# Mutating a minibinder against dihydrofolate reductase

The target is dihydrofolate reductase from Treponema phagedenis, an enzyme that reduces dihydrofolate to tetrahydrofolate.

Target sequence: MTVSFILARSENKAIGYAGGLPWLCPEDMAYFKKRTMGSLCLVGRKTFQTLPQGGLPGRRLIVITSRPFVQSDTVQSAAGIEEALQLCQGRQNVFCIGGLSLYKQLLPFAEVIYLTEVHGTYDGDVFFGDDLLSGFERVSLQQGETCDFIEYRRKLH

Starting binder, 86 residues: MKIDFTPEEREIYREFRASMLEDLVDFARELAEEKGASPAEIRKKVEHRAANYAFLLVYEHGIDPSKMADIKRDALRAVYRRLRSQ

The predicted pose of the binder on its target:
Amino acid sequence: MTVSFILARSENKAIGYAGGLPWLCPEDMAYFKKRTMGSLCLVGRKTFQTLPQGGLPGRRLIVITSRPFVQSDTVQSAAGIEEALQLCQGRQNVFCIGGLSLYKQLLPFAEVIYLTEVHGTYDGDVFFGDDLLSGFERVSLQQGETCDFIEYRRKLH
Amino acid sequence: MKIDFTPEEREIYREFRASMLEDLVDFARELAEEKGASPAEIRKKVEHRAANYAFLLVYEHGIDPSKMADIKRDALRAVYRRLRSQ
Repeated sequence: MTVSFILARSENKAIGYAGGLPWLCPEDMAYFKKRTMGSLCLVGRKTFQTLPQGGLPGRRLIVITSRPFVQSDTVQSAAGIEEALQLCQGRQNVFCIGGLSLYKQLLPFAEVIYLTEVHGTYDGDVFFGDDLLSGFERVSLQQGETCDFIEYRRKLH
Repeated sequence: MKIDFTPEEREIYREFRASMLEDLVDFARELAEEKGASPAEIRKKVEHRAANYAFLLVYEHGIDPSKMADIKRDALRAVYRRLRSQ
């Protein structure tokens, strides 16, 4: 069972500010939507709370939370990553979409990291540092107008 | 506030507006309870979070990009009205 990570960070490695994204980057949002459309996404409670309408159109969500949770046709909860991964068994395209705590907990299961590097520096209060990429190697780079799209894959061993 | 939504856009925004406003009000109150936070810093962070909601409504939920600023403005007006009325 493997998980793909998808996230964006600024040149100063910020991934969050004031409970939302540090930037407003349509190019990255389009990439995120394209990559995750039709998939199953693992998300932490705080990140889920920032989503309009309690979800993402065309995607199914598993929210990792121990708190009471009202489910829908497309959104369910799991008490921890063990339960979340059990719910994902048999699935081919599972994405972790954040936040930082969830990325750290799921890192042992990550085979691919789709990392968008947004051009510029931004105010941030949550950061995704290079130490979290140490087990991965860059396998592709696609330059955009406002950001670069980088694919990392777990080093062979 | 009047935003020239299509019927579909109006339904999307109506379904989410209440929960968005609840989050923004709770966030503003949490910031105000943190000692040392100035009113300007609180406004900056609340405005940033409202902009994020408007951005997601446009780019993930299909509301026309031309309405993003109006959504942000509507949200902020409603938040500050609630904070004043206590």

The site on the target includes a stretch from Tyr17 to Cys25, a helix bearing Pro26, Met29 and Lys33, and a mostly looped segment from Gln49 to Arg59, along with Asp123. The binder meets it mainly through helix 2, with support from helix 1.

All structures here are computed, and every verdict on binding comes from a prediction about the interface, not a measurement. Each trial mutates the running best, initially the starting binder, and is compared with it.

## Trial 1: F16Q

Binder Phe16, in helix 1, rests against target Pro52 and Gln53. Replacing it with glutamine is predicted to be beneficial, and F16Q enters the running best.

Gln16 keeps both contacts and adds a hydrogen bond to the target's Gln53 backbone. Binder Ser19 replaces Glu15 as another partner for Gln53, and binder His61 bonds to the backbone of target Gly55. An amide probably suits this loop because it can satisfy exposed backbone groups, which a phenyl ring cannot.

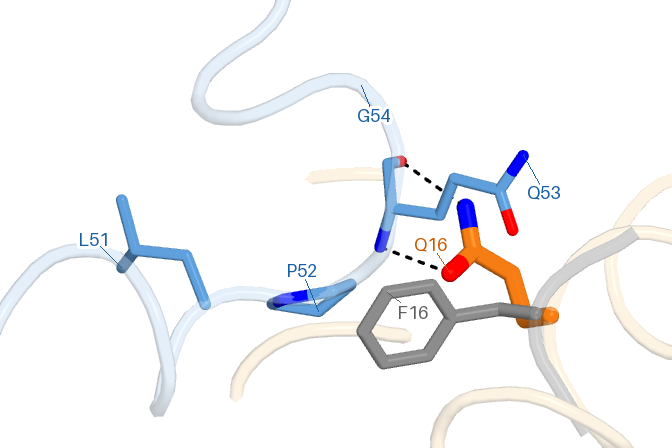
F16Q beside target Pro52 and Gln53, with the old side chain gray, the new one orange and target residues blue. Dashes in these pictures mark polar contacts in a single prediction; the text goes by what most predictions agree on, which may be fewer bonds.

## Trial 2: F55V+E60N

In helix 2, binder Phe55 covers target Leu24, Cys25, Pro26 and Met29. Binder Glu60 touches target Met29, Lys33 and Leu56 and forms a salt bridge with Arg59. Shortening both gives a large predicted loss.

The variant cannot be placed reliably, so its contacts are unknown. Lost hydrophobic coverage, the lost charge pair or both could be responsible.

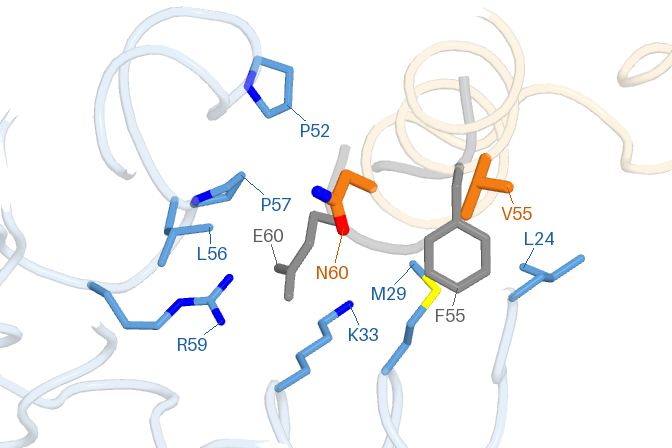
F55V+E60N with target Leu24, Met29, Lys33 and Arg59.

## Trial 3: F27S+R49V

Both binder positions meet target Ala18: Phe27 leans on it from helix 1, and Arg49 hydrogen-bonds to its backbone from helix 2. With serine and valine in their places, predicted binding is much weaker.

Ser27 has no lasting contact, and Val49 only grazes Ala18. These side chains seem too short to hold the loop, though their effects cannot be separated.

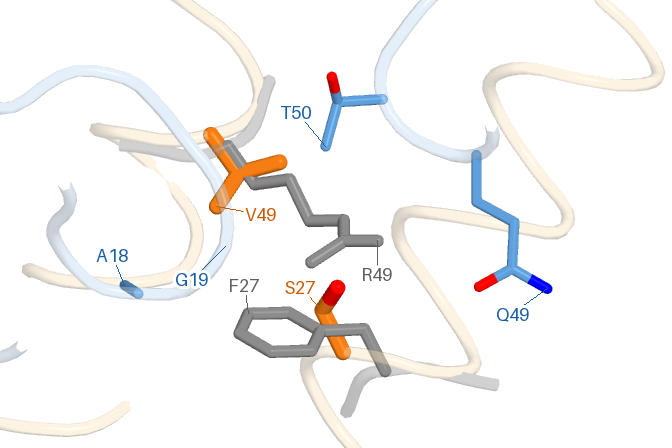
F27S+R49V near target Ala18, Gly19, Gln49 and Thr50.

## Trial 4: E15Y+K45E

Binder Glu15, in helix 1, brushes target Gln53, while binder Lys45, in helix 2, lies along target Tyr17 and Ala18. The pair of mutations is predicted to be neutral and is not kept.

Tyr15 contacts and hydrogen-bonds to Gln53. Glu45 retains Ala18 but leaves Tyr17 and sits near the like charge of target Asp125. A favorable change may be cancelling an unfavorable one.

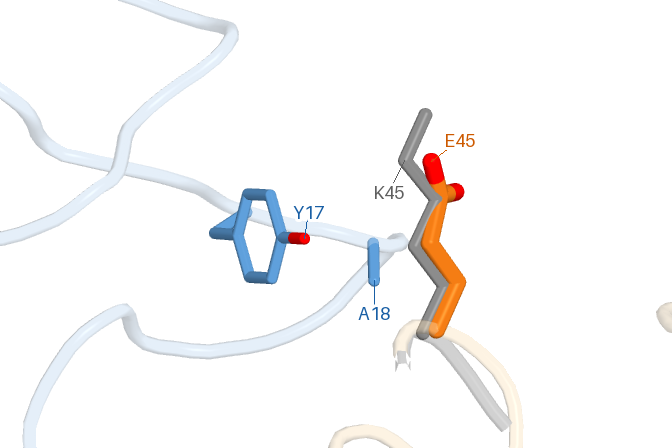
K45E beside target Tyr17 and Ala18.

## Trial 5: Y59E

Binder Tyr59, late in helix 2, touches target Pro26 and Met29, and its backbone bonds to target Lys33. Glutamate leaves predicted affinity about the same, so the running best stands.

Glu59 still meets Pro26 and Met29, although the backbone bond is absent. Its methylene groups apparently supply enough contact without a ring.

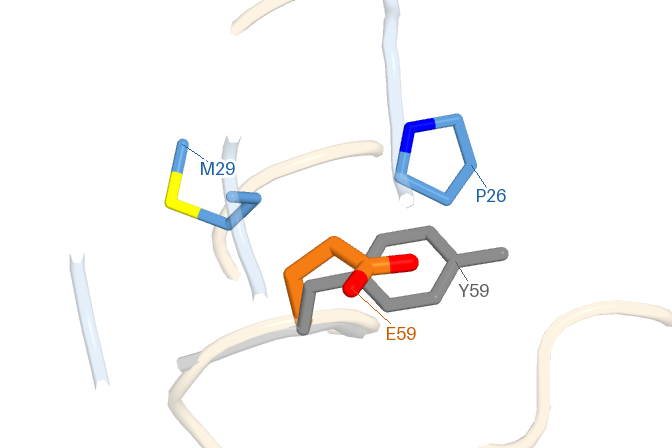
Y59E beside target Pro26 and Met29.

## Trial 6: Y53N

Midway along helix 2, binder Tyr53 rests on target Pro52. The change to asparagine is predicted to be neutral and is left behind.

Asn53 only skims target Thr50. Elsewhere, binder Ser19 gains contact with target Gln53, while binder His61 loses its bond to target Gly55. The tyrosine ring seems to contribute little here.

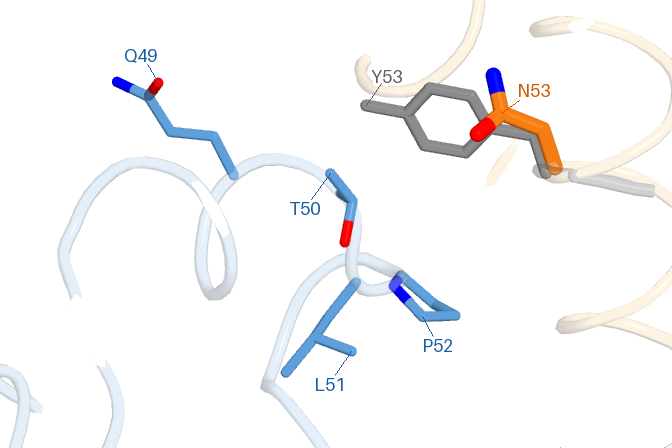
Y53N alongside target Gln49 through Pro52.

## Trial 7: E60M

Methionine replaces binder Glu60, which pairs with target Arg59 and touches Met29, Lys33 and Leu56. Predicted affinity is lower.

Met60 lies against target Met29, Phe32 and Leu56, but the salt bridge disappears, as does the backbone bond from binder Tyr59 to target Lys33. Hydrophobic contact probably cannot make up for leaving Arg59 without a polar partner.

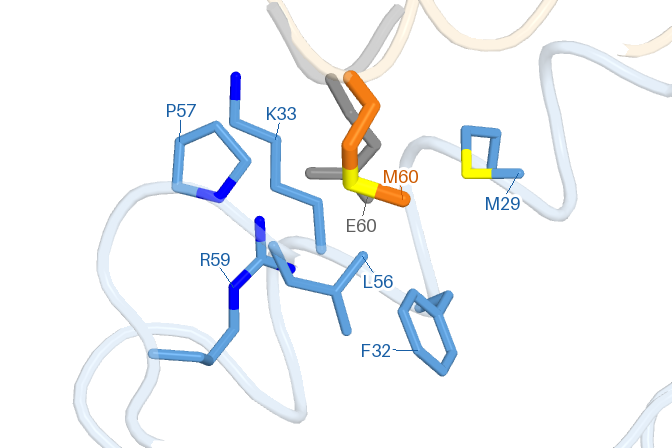
E60M among target Met29, Phe32, Leu56 and Arg59.

## Trial 8: E60Q

Binder Glu60, the salt-bridge partner of target Arg59, now becomes glutamine, similar in shape but uncharged. Predicted binding is essentially unchanged, and Glu60 stays.

Gln60 touches target Met29 and Leu56 and hydrogen-bonds to Arg59. The bond to target Lys33 is lost here too, so methionine's predicted loss more likely traces to Arg59. A hydrogen bond appears to serve about as well as a charge pair.

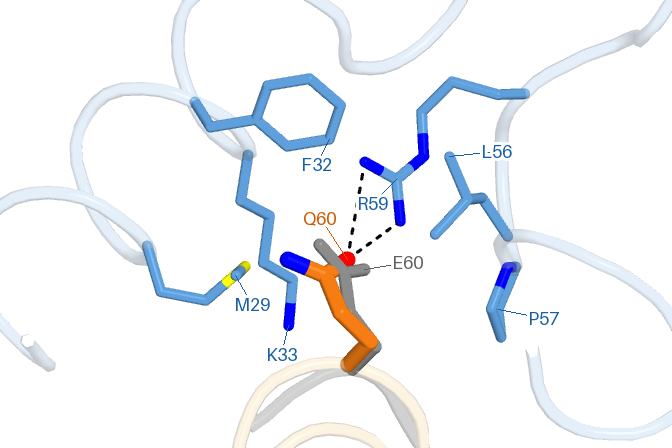
E60Q among target Met29, Lys33, Leu56 and Arg59.

## Trial 9: Y59E+H61Y

Binder Tyr59 sits on target Pro26 and Met29. At the end of helix 2, binder His61 touches target Pro52 and Pro57 and bonds to the Gly55 backbone. Mutating both brings a predicted gain, and they join F16Q in the running best.

Tyr61 keeps the histidine's contacts and also bonds to the target's Gln53 backbone, while Glu59 preserves those of Tyr59. Since Y59E alone is predicted to be neutral, H61Y is the likelier cause, perhaps because its longer aromatic side chain reaches more backbone while resting on the prolines.

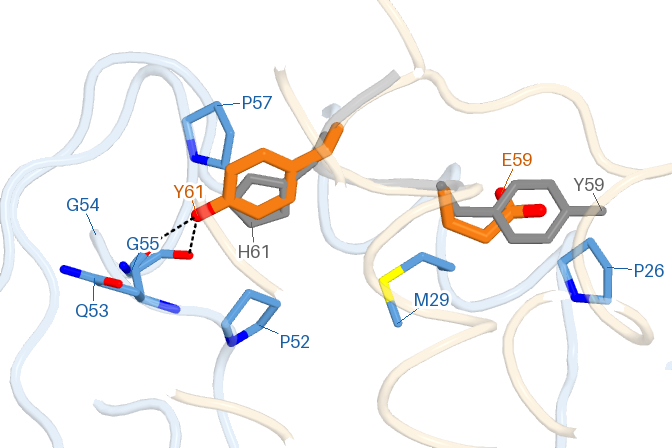
Y59E+H61Y with target Pro26, Met29, Pro52, Gln53, Gly55 and Pro57.

## Trial 10: E15Q+K44W

Binder Glu15 makes only glancing contact with target Gln53, whereas binder Lys44, in helix 2, forms a salt bridge with target Asp123. This combination is predicted to be deleterious.

Gln15 remains marginal, and Trp44 trades the salt bridge for a hydrogen bond to target Tyr17. The missing charge pair is a plausible cause, but neither mutation is tested alone.

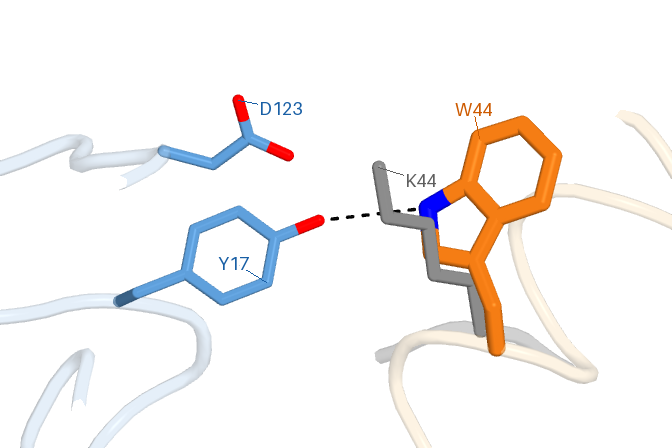
K44W with target Tyr17 and Asp123.

## Trial 11: L56Y+E59P

Binder Leu56 nestles among target Met29, Leu51 and Pro52, and binder Glu59 lies over target Pro26 and Met29. With tyrosine and proline, predicted affinity is far lower.

Tyr56 keeps the same neighbors, but Pro59 loses Pro26, and binder Glu60 loses Met29. Proline may distort the helix, and the tyrosine hydroxyl may be costly to bury in a nonpolar patch.

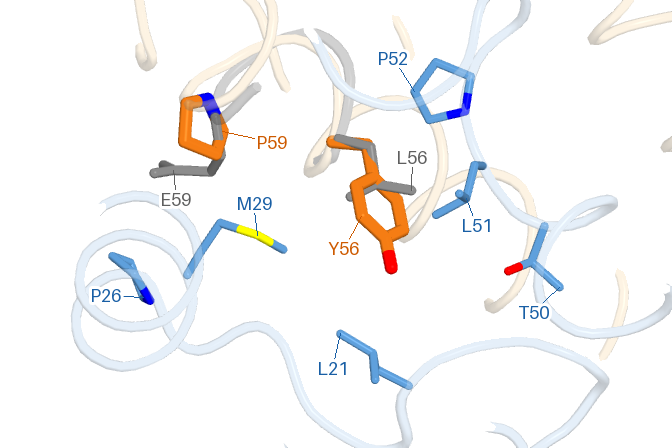
L56Y+E59P near target Pro26, Met29, Leu51 and Pro52.

## Trial 12: K45R+E59D

These mutations preserve charge at binder Lys45, which touches target Tyr17 and Ala18, and binder Glu59, which touches target Pro26 and Met29. The result is a large predicted loss.

Arg45 gains a salt bridge with target Asp125 but leaves Ala18, and Asp59 no longer reaches Pro26. Fit may matter more than charge here, and aspartate is a poorer helix former, although the contacts do not fully explain so large an effect.

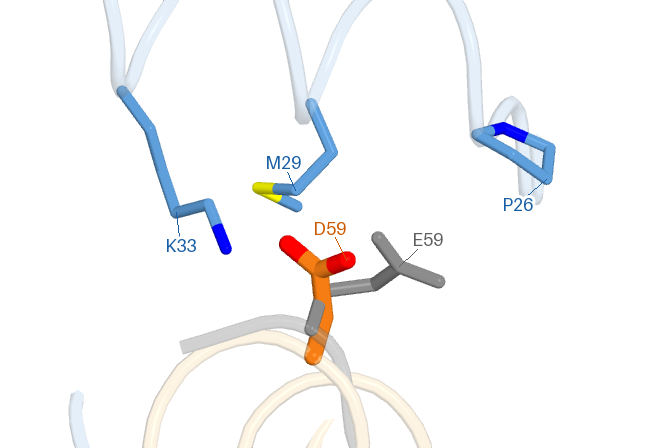
E59D beside target Pro26, Met29 and Lys33.

## Trial 13: Q16F

Binder Gln16, which touches target Pro52 and bonds to the Gln53 backbone, reverts to phenylalanine. Predicted binding is weaker.

Phe16 rests on both target residues but cannot make the hydrogen bond, and some contacts elsewhere lapse. This mirrors trial 1 and supports the case for a polar group at this position.

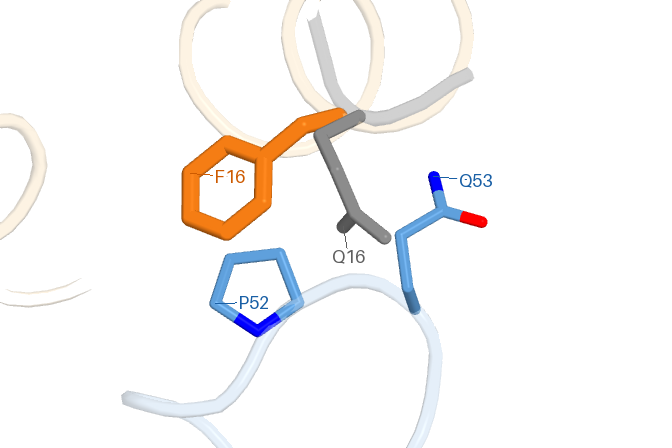
Q16F beside target Pro52 and Gln53.

## Trial 14: F55A+E60K

Alanine replaces binder Phe55, which covers target Leu24 through Pro26 and Met29, while lysine replaces binder Glu60 opposite target Arg59. The pair is predicted to be strongly deleterious.

No dependable bound arrangement emerges. Removing the ring could leave a gap, and lysine could repel Arg59. As in trial 2, both positions change together, so the share due to Phe55 is unknown.

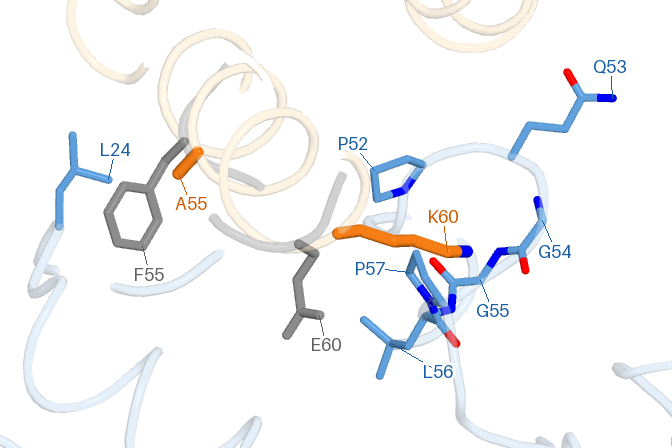
F55A+E60K overlaid on the earlier design's pose, with target Leu24 and Pro52 through Pro57.

## Trial 15: K45P+E59V

Binder Lys45, against target Tyr17 and Ala18, becomes proline, and binder Glu59, against target Pro26 and Met29, becomes valine. Predicted affinity falls sharply.

The modelled complex is too uncertain to read contacts from. Proline interrupts helical hydrogen bonding and branched valine is a weak helix former, so helix 2 itself may suffer.

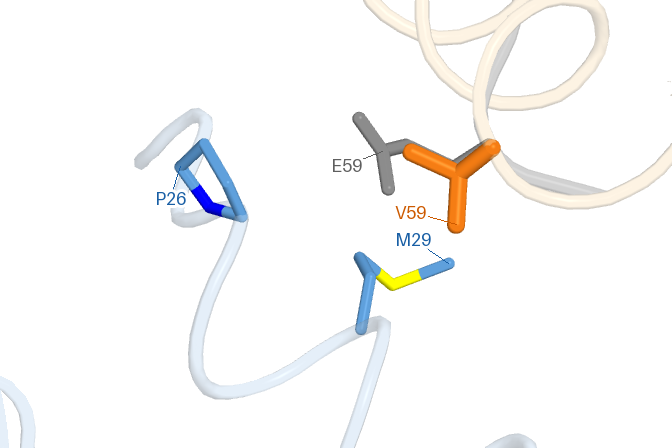
E59V with target Pro26 and Met29.

## Trial 16: Q16N

Asparagine shortens binder Gln16, which contacts target Pro52 and Gln53 and bonds to the latter's backbone. The mutation is predicted to be neutral, and Gln16 is retained.

Asn16 still touches Pro52 and keeps the hydrogen bond, though it no longer lies against Gln53. The amide therefore seems more important than the exact length.

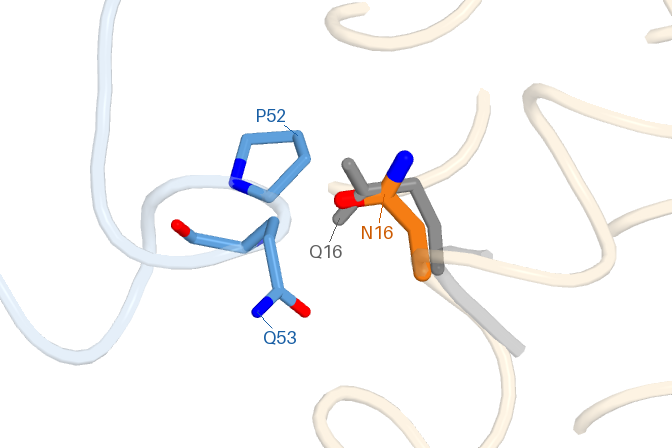
Q16N beside target Pro52 and Gln53.

## Trial 17: Y53H+L56F

In the running best, binder Tyr53 bonds to the backbone of target Gln49, and binder Leu56 touches target Met29, Leu51 and Pro52. With histidine and phenylalanine, predicted binding is stronger, and both are carried forward.

Phe56 keeps the leucine's neighbors and also reaches the target's Leu21 and Leu56. Binder His53 and Arg49 settle against target Thr50, and binder Asp23 meets target Gln49. A ring without a hydroxyl plausibly fills the hydrophobic pocket better, but the credit belongs to the pair.

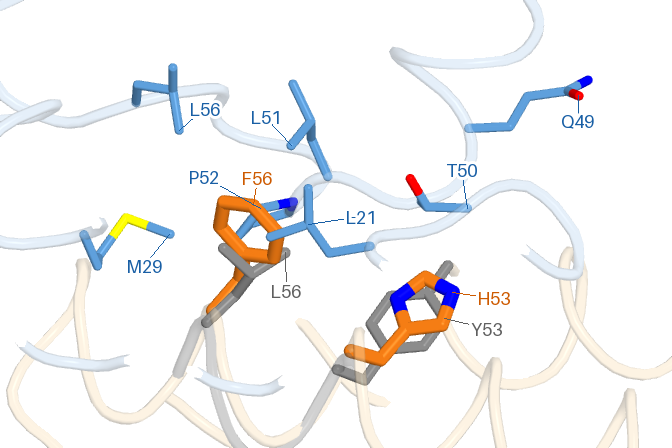
Y53H+L56F among target Leu21, Met29, Thr50, Leu51, Pro52 and Leu56.

## Trial 18: E11A+R43E

Neither binder Glu11, in helix 1, nor Arg43, in helix 2, makes persistent contact with the target. Mutating them yields no clear predicted gain or loss, and the running best stands.

Ala11 and Glu43 also stay out of the interface, which probably explains the tolerance.

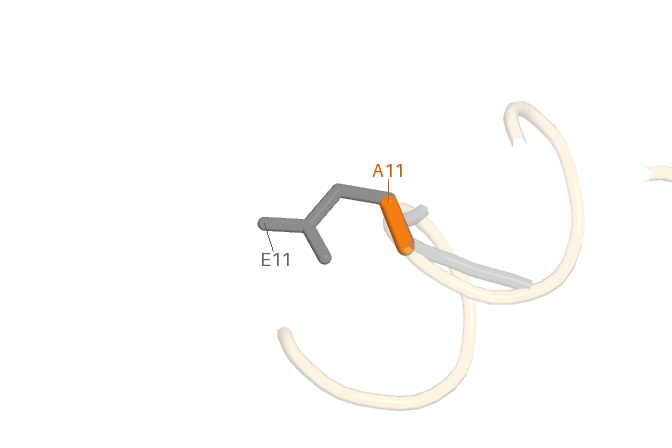
E11A, with no target residue near enough to be drawn.

## The final design

The overall best comes from trial 17 and carries F16Q+Y53H+L56F+Y59E+H61Y. Its interface is modelled confidently, and its predicted binding is much stronger than that of the starting binder.

Final sequence: MKIDFTPEEREIYREQRASMLEDLVDFARELAEEKGASPAEIRKKVEHRAANHAFFLVEEYGIDPSKMADIKRDALRAVYRRLRSQ

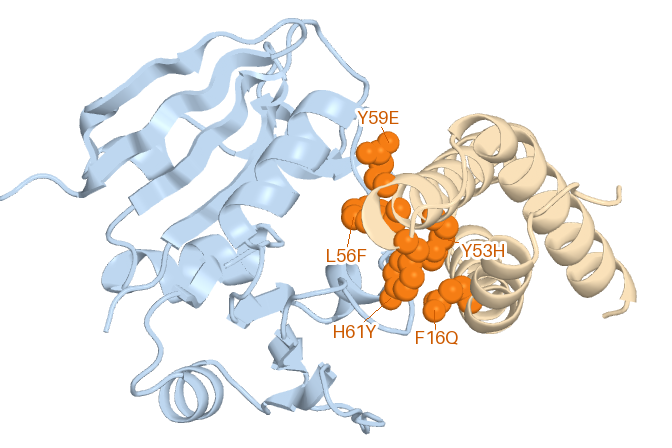
The final complex, with the target pale blue, the binder pale orange and side chains that differ from the start as orange spheres.

## What this target wants from a binder

The predictions favor a hydrophobic center on helix 2. Binder Phe55 covers the target's Leu24 to Pro26 and Met29, while Phe56, introduced with His53, fills the pocket by target Leu21 and Leu51.

Around that center they favor well-placed polar groups: an amide at binder position 16 for the target's Gln53 backbone, tyrosine at 61 for its Pro52 to Pro57 loop, and glutamate or glutamine at 60 for its Arg59. Binder position 59 accepts tyrosine or glutamate, both of which reach target Pro26.

They also favor keeping binder Phe27, Lys45 and Arg49 around target Ala18, and Lys44 opposite target Asp123, although that evidence comes from paired mutations. Binder His48 and Asn52 bond to the target's Leu21 backbone but remain untested.

The changes to avoid are those that accompany predicted losses: shrinking binder residues 27, 49 or 55, leaving target Arg59 without a polar partner, and putting proline into helix 2. Even charge-preserving mutations deserve caution where they give up close contact.